# Side-chain swaps in a nanobody against an ArsR family regulator

A loop glutamate, within reach of several nanobody side chains, is the most distinctive residue of this site on a bacterial ArsR family transcriptional regulator. All structures and binding outcomes described here are computed, and none has been measured.

Target sequence: MMYRVFGESPTIKIVEWMLANQEFDHAISEIASGTELNIATTKRNFEPLVAHGVVKVSRILRKDSLYVLDLQNRCTKAIIEFDKQIAKCCENEPEDTV

Starting nanobody: EVQLVESGGGLVQAGGSLRLSCAASGSISDSYFMRWYRQAPGKQRELVASIMINGRINYVDSVKGRFTISRDNAENTLYLQMNSLKPEDTAVYYCWDLYVDEDFGEYWGQGTQVTVSS

Folding the sequences together gives this model.
Amino acid sequence: MMYRVFGESPTIKIVEWMLANQEFDHAISEIASGTELNIATTKRNFEPLVAHGVVKVSRILRKDSLYVLDLQNRCTKAIIEFDKQIAKCCENEPEDTV
Amino acid sequence: EVQLVESGGGLVQAGGSLRLSCAASGSISDSYFMRWYRQAPGKQRELVASIMINGRINYVDSVKGRFTISRDNAENTLYLQMNSLKPEDTAVYYCWDLYVDEDFGEYWGQGTQVTVSS
Repeated sequence: MMYRVFGESPTIKIVEWMLANQEFDHAISEIASGTELNIATTKRNFEPLVAHGVVKVSRILRKDSLYVLDLQNRCTKAIIEFDKQIAKCCENEPEDTV
Repeated sequence: EVQLVESGGGLVQAGGSLRLSCAASGSISDSYFMRWYRQAPGKQRELVASIMINGRINYVDSVKGRFTISRDNAENTLYLQMNSLKPEDTAVYYCWDLYVDEDFGEYWGQGTQVTVSS
């Protein structure tokens, strides 16, 4: 939903994919596949999310770090609050409900 | 500040159905994520199903096609319809809520026991 306001950036695609798949941890390769970004673009745009604590390592499997959203992080909370407000705008449209 | 109370658990024969309810003390229209978890004795708590504020739903593979998560904002209640129950579904089922308004918090229910006999 945020991309409708801010456009299609790799970072927005990654954040929206992570929100939509928030209940699991993910390797970078899975995020790249799910967002349809190449691995290099995904890594480059993922680094600021790690640096600002939006995502955190949940575990290491073989040599790959797996990441989750850090729901305790201030930036993560701000992103979620913003997306919630956008979602509520769409909830009021007549044909958005089941 | 949100309280969650699960109900609808019980003893059921394999192949049977149960519907779990999770009643919230506040409006769930501010619940960004709501989830069902379960914990069998001696095991770690595991995710069962989740629903996002925008209506997106995810299930773990072991329950896909058998379980249905839903929410009713007017009744402030989260549901889990469980069909084709198996003995391995035996667990305490917990409701979880990420409430997002002026308070940003995770809330857990106390759980409801589901027992599936063979």

Numbering runs sequentially along each chain and follows no antibody scheme. The glutamate is target Glu23, which lies beside target Leu19 to Gln22. The site also takes in a loop bearing target Leu71 and Gln72, and a helical face from target Lys77 to Lys84. Every swap is made in the nanobody, and each design is compared with its parent, the best design up to that point.

## Phe33Gly+Asn58Lys

This design outperforms the starting nanobody in silico. In CDR2, Asn58 hydrogen-bonds to target Glu23 and the backbone of target Ala20. Lys58 keeps the backbone bond, adds one to target Asn21 and forms a salt bridge with the glutamate. In CDR1, Gly33 gives up the phenylalanine's packing on target Gln22. Charge pairing is a plausible source of the gain, although neither swap is tested alone. Both are carried forward.

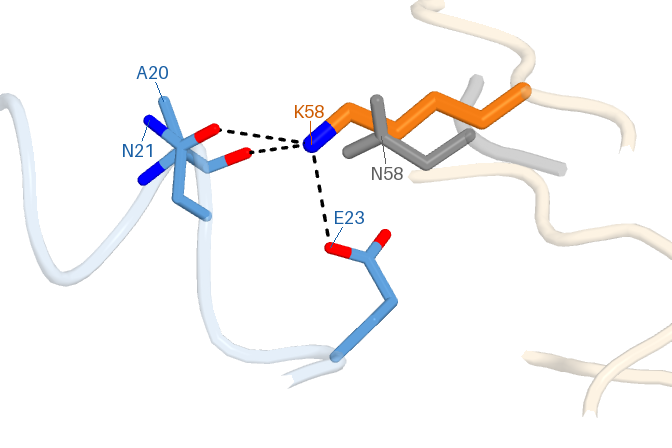
Asn58Lys beside target Ala20, Asn21 and Glu23, with the old side chain gray, the new one orange and target residues blue. Here and below, any dashes link polar atoms that lie close in one sampled model; the text goes by what most predictions agree on, which may be fewer bonds.

## Ser50Thr

The modelled interface is about as good as the parent's. Ser50 in CDR2 hydrogen-bonds to target Glu23 and packs against it, whereas threonine only grazes it. That bond therefore seems dispensable when the replacement is small and neutral. The parent keeps serine.

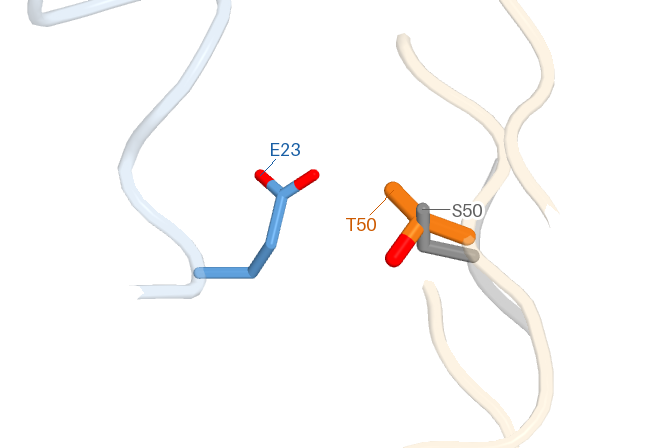
Ser50Thr beside target Glu23.

## Asp101Gly

The swap yields a better predicted binder. Neither residue at this CDR3 position holds a lasting contact with the target, and nearby Val100 actually loses packing on target Ile80 and Glu81. The contacts do not explain the gain, though a freer backbone or the removal of a negative charge might. Gly101 joins the parent.

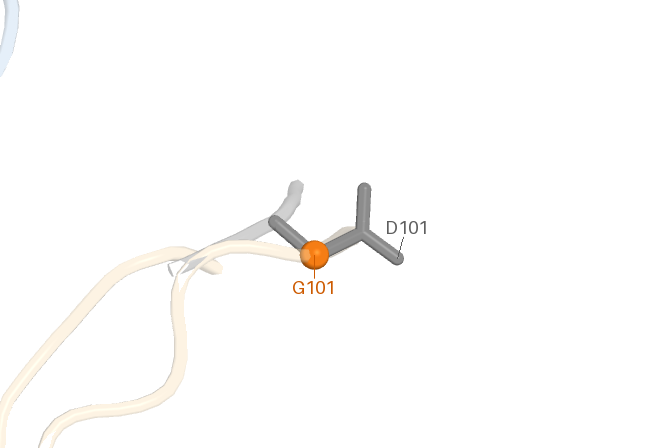
Asp101Gly, with no target residue near enough to be drawn.

## Tyr32Met

The modelled interface deteriorates sharply. Tyr32 in CDR1 rests against target Leu19, Ile80 and Asp83 and hydrogen-bonds to the aspartate. Methionine lies against target Ile80 and Lys84 instead, with neither a ring nor a hydroxyl to offer. Nanobody Arg35 also loses its hydrogen bond to target Gln22. Tyrosine stays.

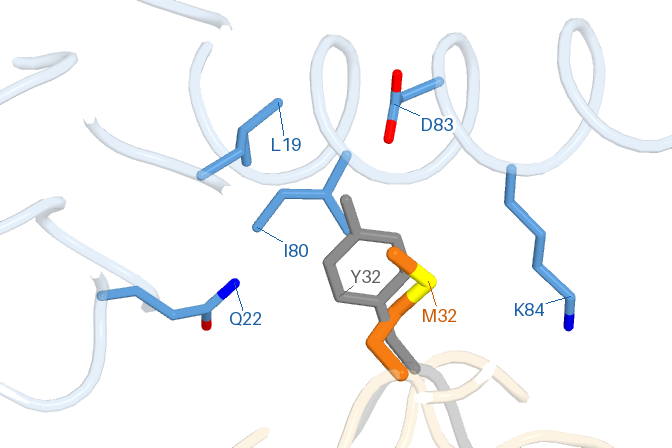
Tyr32Met among target Leu19, Gln22, Ile80, Asp83 and Lys84.

## Ser50Asp

This design underperforms in silico by a wide margin. Aspartate replaces the serine's hydrogen bond with a negative charge close to target Glu23, and the bond from nanobody Arg35 to target Gln22 disappears. Since neutral threonine is tolerated here, repulsion is the likely cause. The swap is dropped.

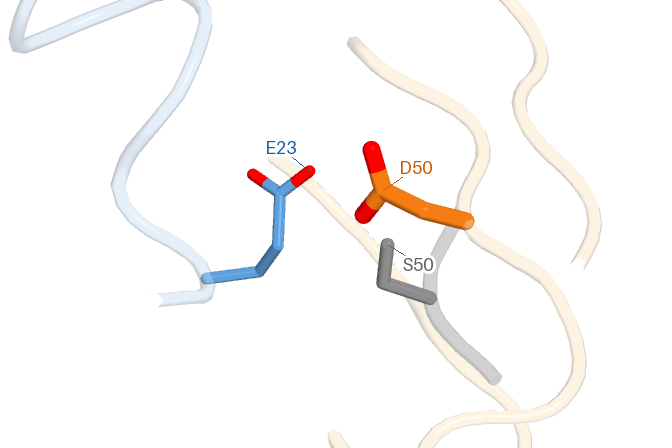
Ser50Asp beside target Glu23.

## Ser50Asp+Glu106Gly

The pair makes a far poorer predicted binder and is discarded. No reliable binding arrangement emerges, so new contacts cannot be read. Glycine removes the CDR3 side chain that lies against target Leu71, but Ser50Asp is already very costly alone, leaving the effect of Gly106 unknown.

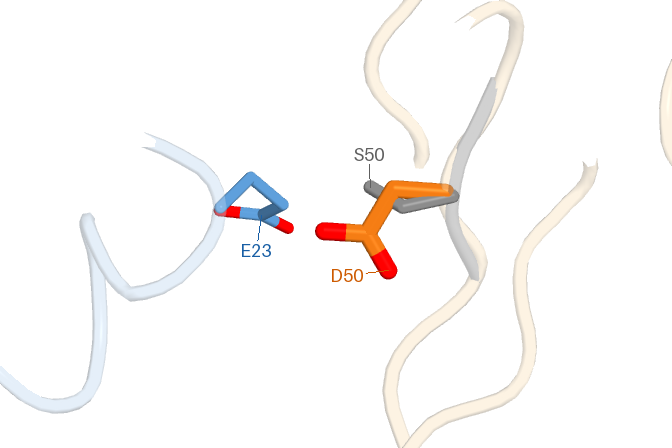
Ser50Asp near target Glu23, with the variant superimposed on the earlier design's pose.

## Tyr32Ile+Ile53Tyr

The design falls far short of its parent in silico. Ile32 contacts target Ile80 and Lys84 but loses target Leu19 and Asp83. In CDR2, Tyr53 keeps the isoleucine's packing on target Lys84, reaches target Ala87 and supplies its own hydrogen bond to target Asp83. Meanwhile, nanobody Asp30 loses its salt bridge to target Lys84, and Arg35 its bond to target Gln22. Reaching the aspartate from another position apparently cannot make up for these losses. Neither swap is kept.

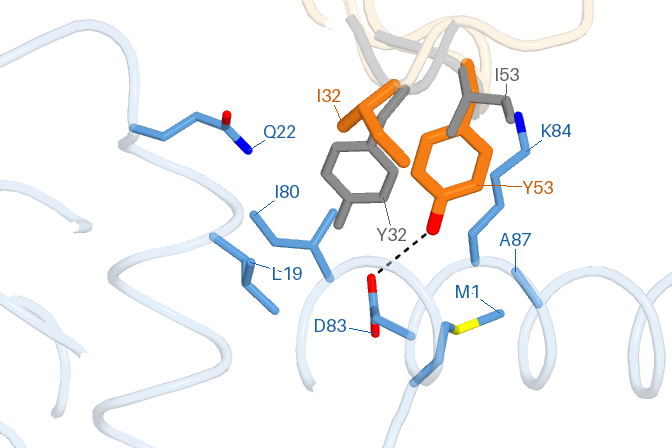
Tyr32Ile+Ile53Tyr with target Met1, Leu19, Gln22, Ile80, Asp83, Lys84 and Ala87.

## Ser29Asp

The design is an essentially equivalent predicted binder. Ser29 in CDR1 only brushes target Lys84, and aspartate finds no stable partner despite carrying the opposite charge to that lysine. The position appears peripheral, and the parent is unchanged.

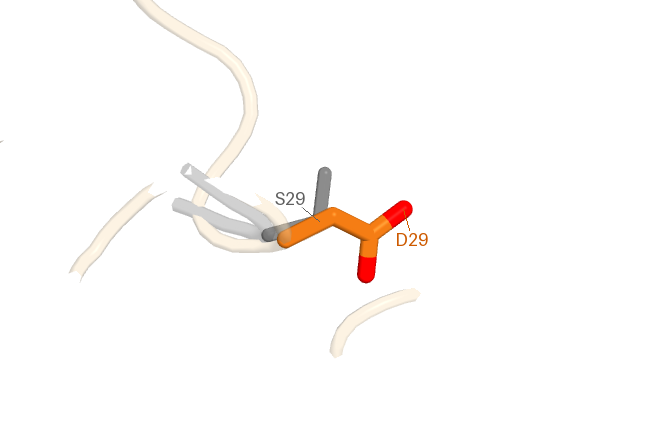
Ser29Asp, with no target residue within drawing range.

## Asp30Ser+Glu106His

The modelled interface deteriorates severely, and the nanobody can no longer be placed with confidence. The swaps remove the salt bridge from CDR1 Asp30 to target Lys84 and replace the glutamate lying against target Leu71 with a shorter, ring-bearing side chain. Their contributions cannot be separated, and both are set aside.

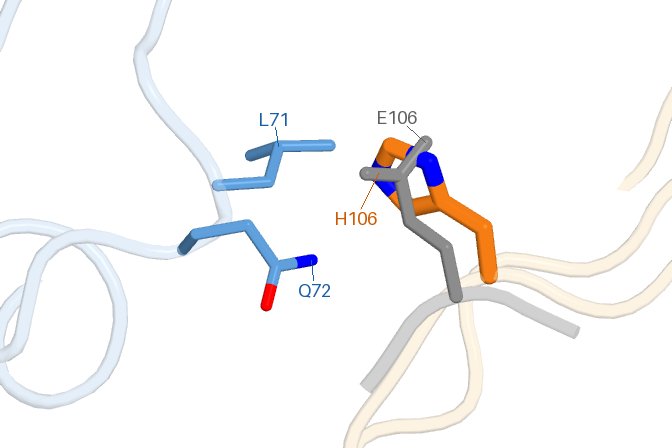
Glu106His beside target Leu71 and Gln72.

## Asp30Asn+Phe104His

Together these swaps outperform the parent in silico. Asn30 loses the salt bridge and retains only a marginal contact with target Lys84, so that bridge is not required in this combination. In CDR3, His104 preserves the phenylalanine's packing on target Lys77 and Ile80 and its backbone hydrogen bond to the lysine. Nanobody Val100 regains contact with target Glu81. A smaller, more polar ring may suit this partly charged helix, but neither swap can be credited alone. Both enter the parent.

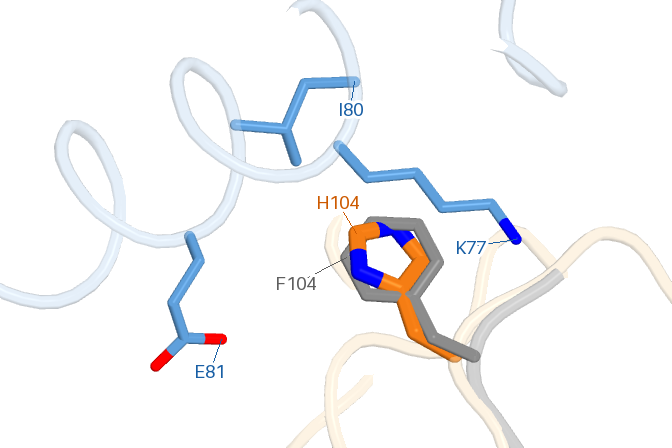
Phe104His against target Lys77, Ile80 and Glu81.

## Tyr32Phe

The result is a much poorer predicted binder, with no dependable pose. Phenylalanine retains the ring and lacks only the hydroxyl, which suggests that the hydrogen bond to target Asp83 helps seat the nanobody. The methionine and isoleucine variants, which also lack that bond at position 32, fit this reading. Tyr32 is retained.

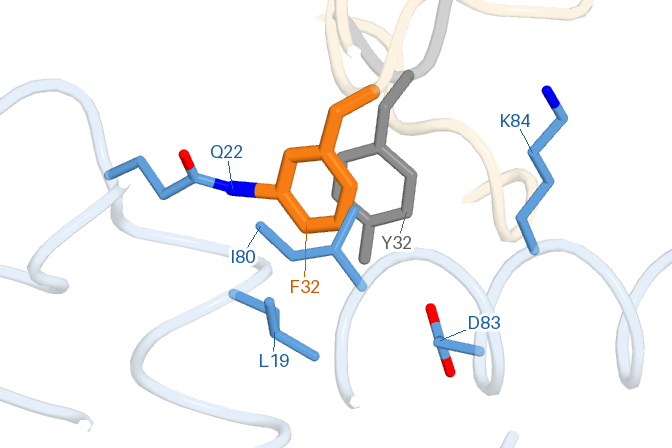
Tyr32Phe among target Leu19, Gln22, Ile80, Asp83 and Lys84.

## Ser29Lys+Arg35Ser

This combination greatly underperforms in silico and is not adopted. Lys29, like serine, scarcely meets target Lys84. In CDR1, Arg35 hydrogen-bonds to target Gln22 and lies along target Glu23, while the short Ser35 holds neither. Nanobody Trp96 and Glu106 also lose their packing on target Leu71. The missing arginine is the likelier cause, although the added lysine may contribute.

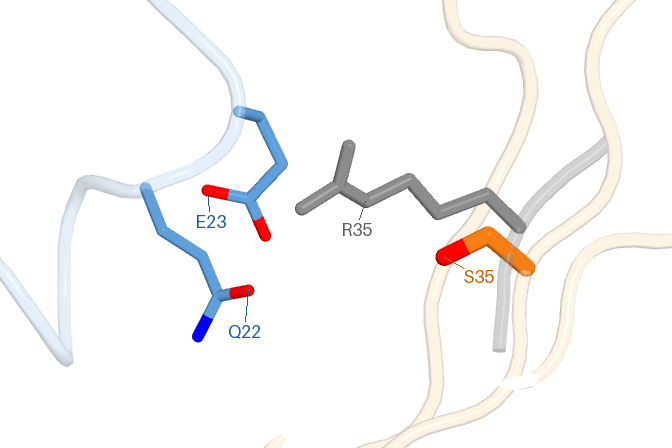
Arg35Ser near target Gln22 and Glu23.

## Leu98Ile

The modelled interface worsens drastically, leaving the binding arrangement uncertain. Leu98 in CDR3 sits against target Leu71. Isoleucine is similarly hydrophobic and the same size but branches nearer the backbone, so shape probably matters here. Leucine remains.

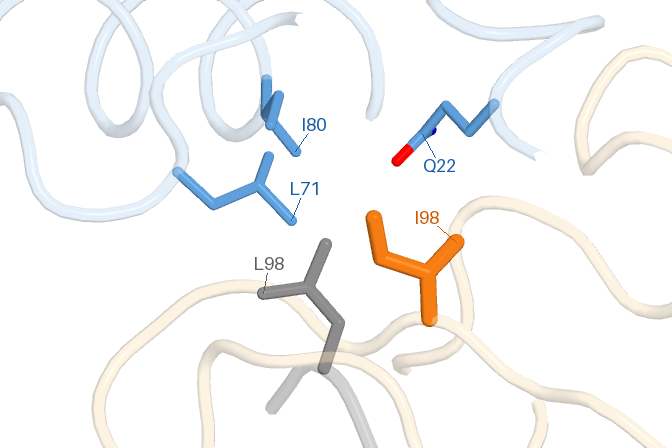
Leu98Ile with target Gln22, Leu71 and Ile80.

## Leu98Tyr+Glu106Thr

The design is a far poorer predicted binder, and its position on the target is unresolved. Both original residues contact target Leu71, and Glu106 also hydrogen-bonds to target Gln72. Tyrosine may be too bulky for the leucine's place, and threonine too short to reach the glutamine. Neither is carried forward.

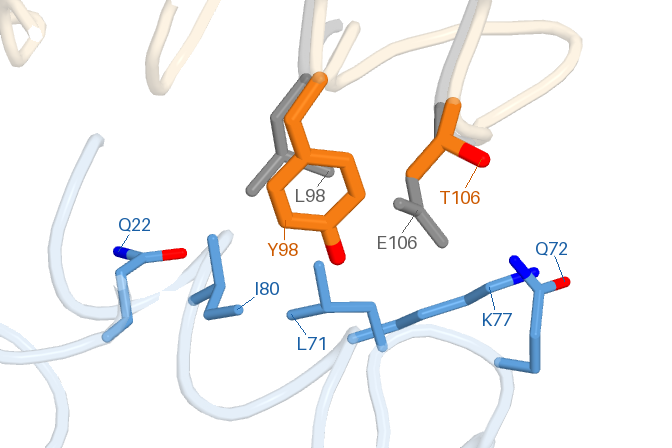
Leu98Tyr+Glu106Thr with target Gln22, Leu71, Gln72, Lys77 and Ile80.

## Tyr32Gln+Val100Tyr

In silico, this pair underperforms heavily and gives no trustworthy pose. Glutamine can form hydrogen bonds but lacks the tyrosine's ring and reach. Tyr100 puts a large ring where the CDR3 valine fits against target Glu81 and Lys84. Losing Tyr32 could account for the result alone, so little is learned about position 100. The parent stands.

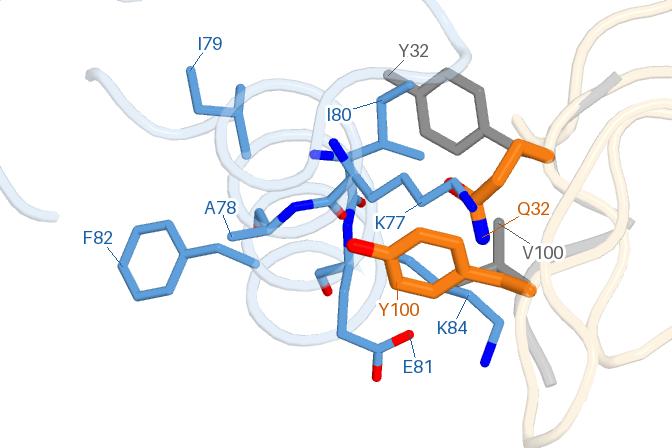
Tyr32Gln+Val100Tyr, overlaid on the earlier design's pose, with target Lys77, Ala78, Ile79, Ile80, Glu81, Phe82 and Lys84.

## Ser29Phe+His104Phe

The modelled interface deteriorates. Phe29 trades the serine's faint contact with target Lys84 for packing on target Lys88. Phe104 still lies against target Lys77 and Ile80 but lacks the backbone hydrogen bond. Nanobody Trp96 loses target Leu71, and Glu106 loses its bond to target Gln72. This is consistent with a preference for His104, although Phe29 may share the blame. Both swaps are dropped.

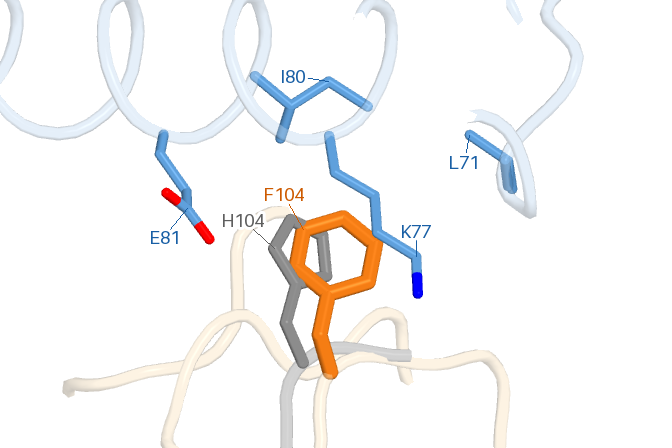
His104Phe with target Leu71, Lys77, Ile80 and Glu81.

## The final design

The best design carries Asp30Asn+Phe33Gly+Asn58Lys+Asp101Gly+Phe104His. It is a far better predicted binder than the starting nanobody, and its interface is modelled with confidence.

Final nanobody: EVQLVESGGGLVQAGGSLRLSCAASGSISNSYGMRWYRQAPGKQRELVASIMINGRIKYVDSVKGRFTISRDNAENTLYLQMNSLKPEDTAVYYCWDLYVGEDHGEYWGQGTQVTVSS

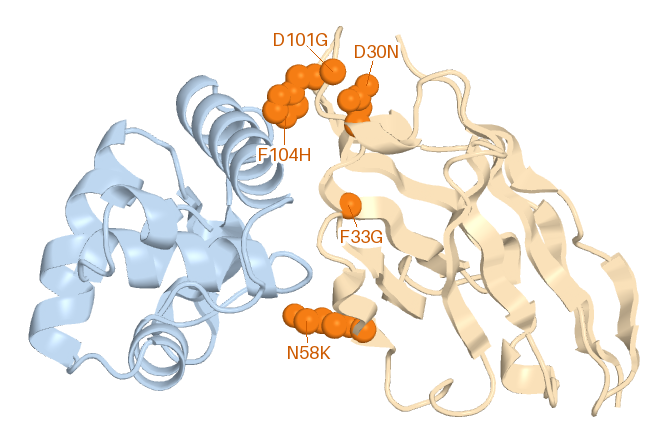
The final complex, with the target pale blue, the nanobody pale orange and the side chains that differ from the start as orange spheres.

## What the target wants

The predictions favor positive and neutral polar side chains around target Glu23. Nanobody Lys58 and Arg56 form salt bridges with it and hydrogen-bond to the backbone of target Ala20, Arg35 bonds to target Gln22, and framework Leu47 packs on target Glu23 and Phe24. Position 50 accepts serine or threonine, but a negative charge there should be avoided.

On the helical face, the models favor Tyr32, with its ring against target Leu19 and Ile80 and its hydroxyl at target Asp83. Nanobody Ile53 and Val100 cover target Lys84, and His104 lies against target Lys77 and Ile80. At target Leu71, the preferred arrangement is Leu98 flanked by Trp96 and Glu106, although Glu106 is only ever changed alongside another swap. Glycine is favored over aspartate at position 101, and the salt bridge from position 30 appears expendable. Even conservative replacements of Tyr32 or Leu98 carry a large predicted cost and are best avoided.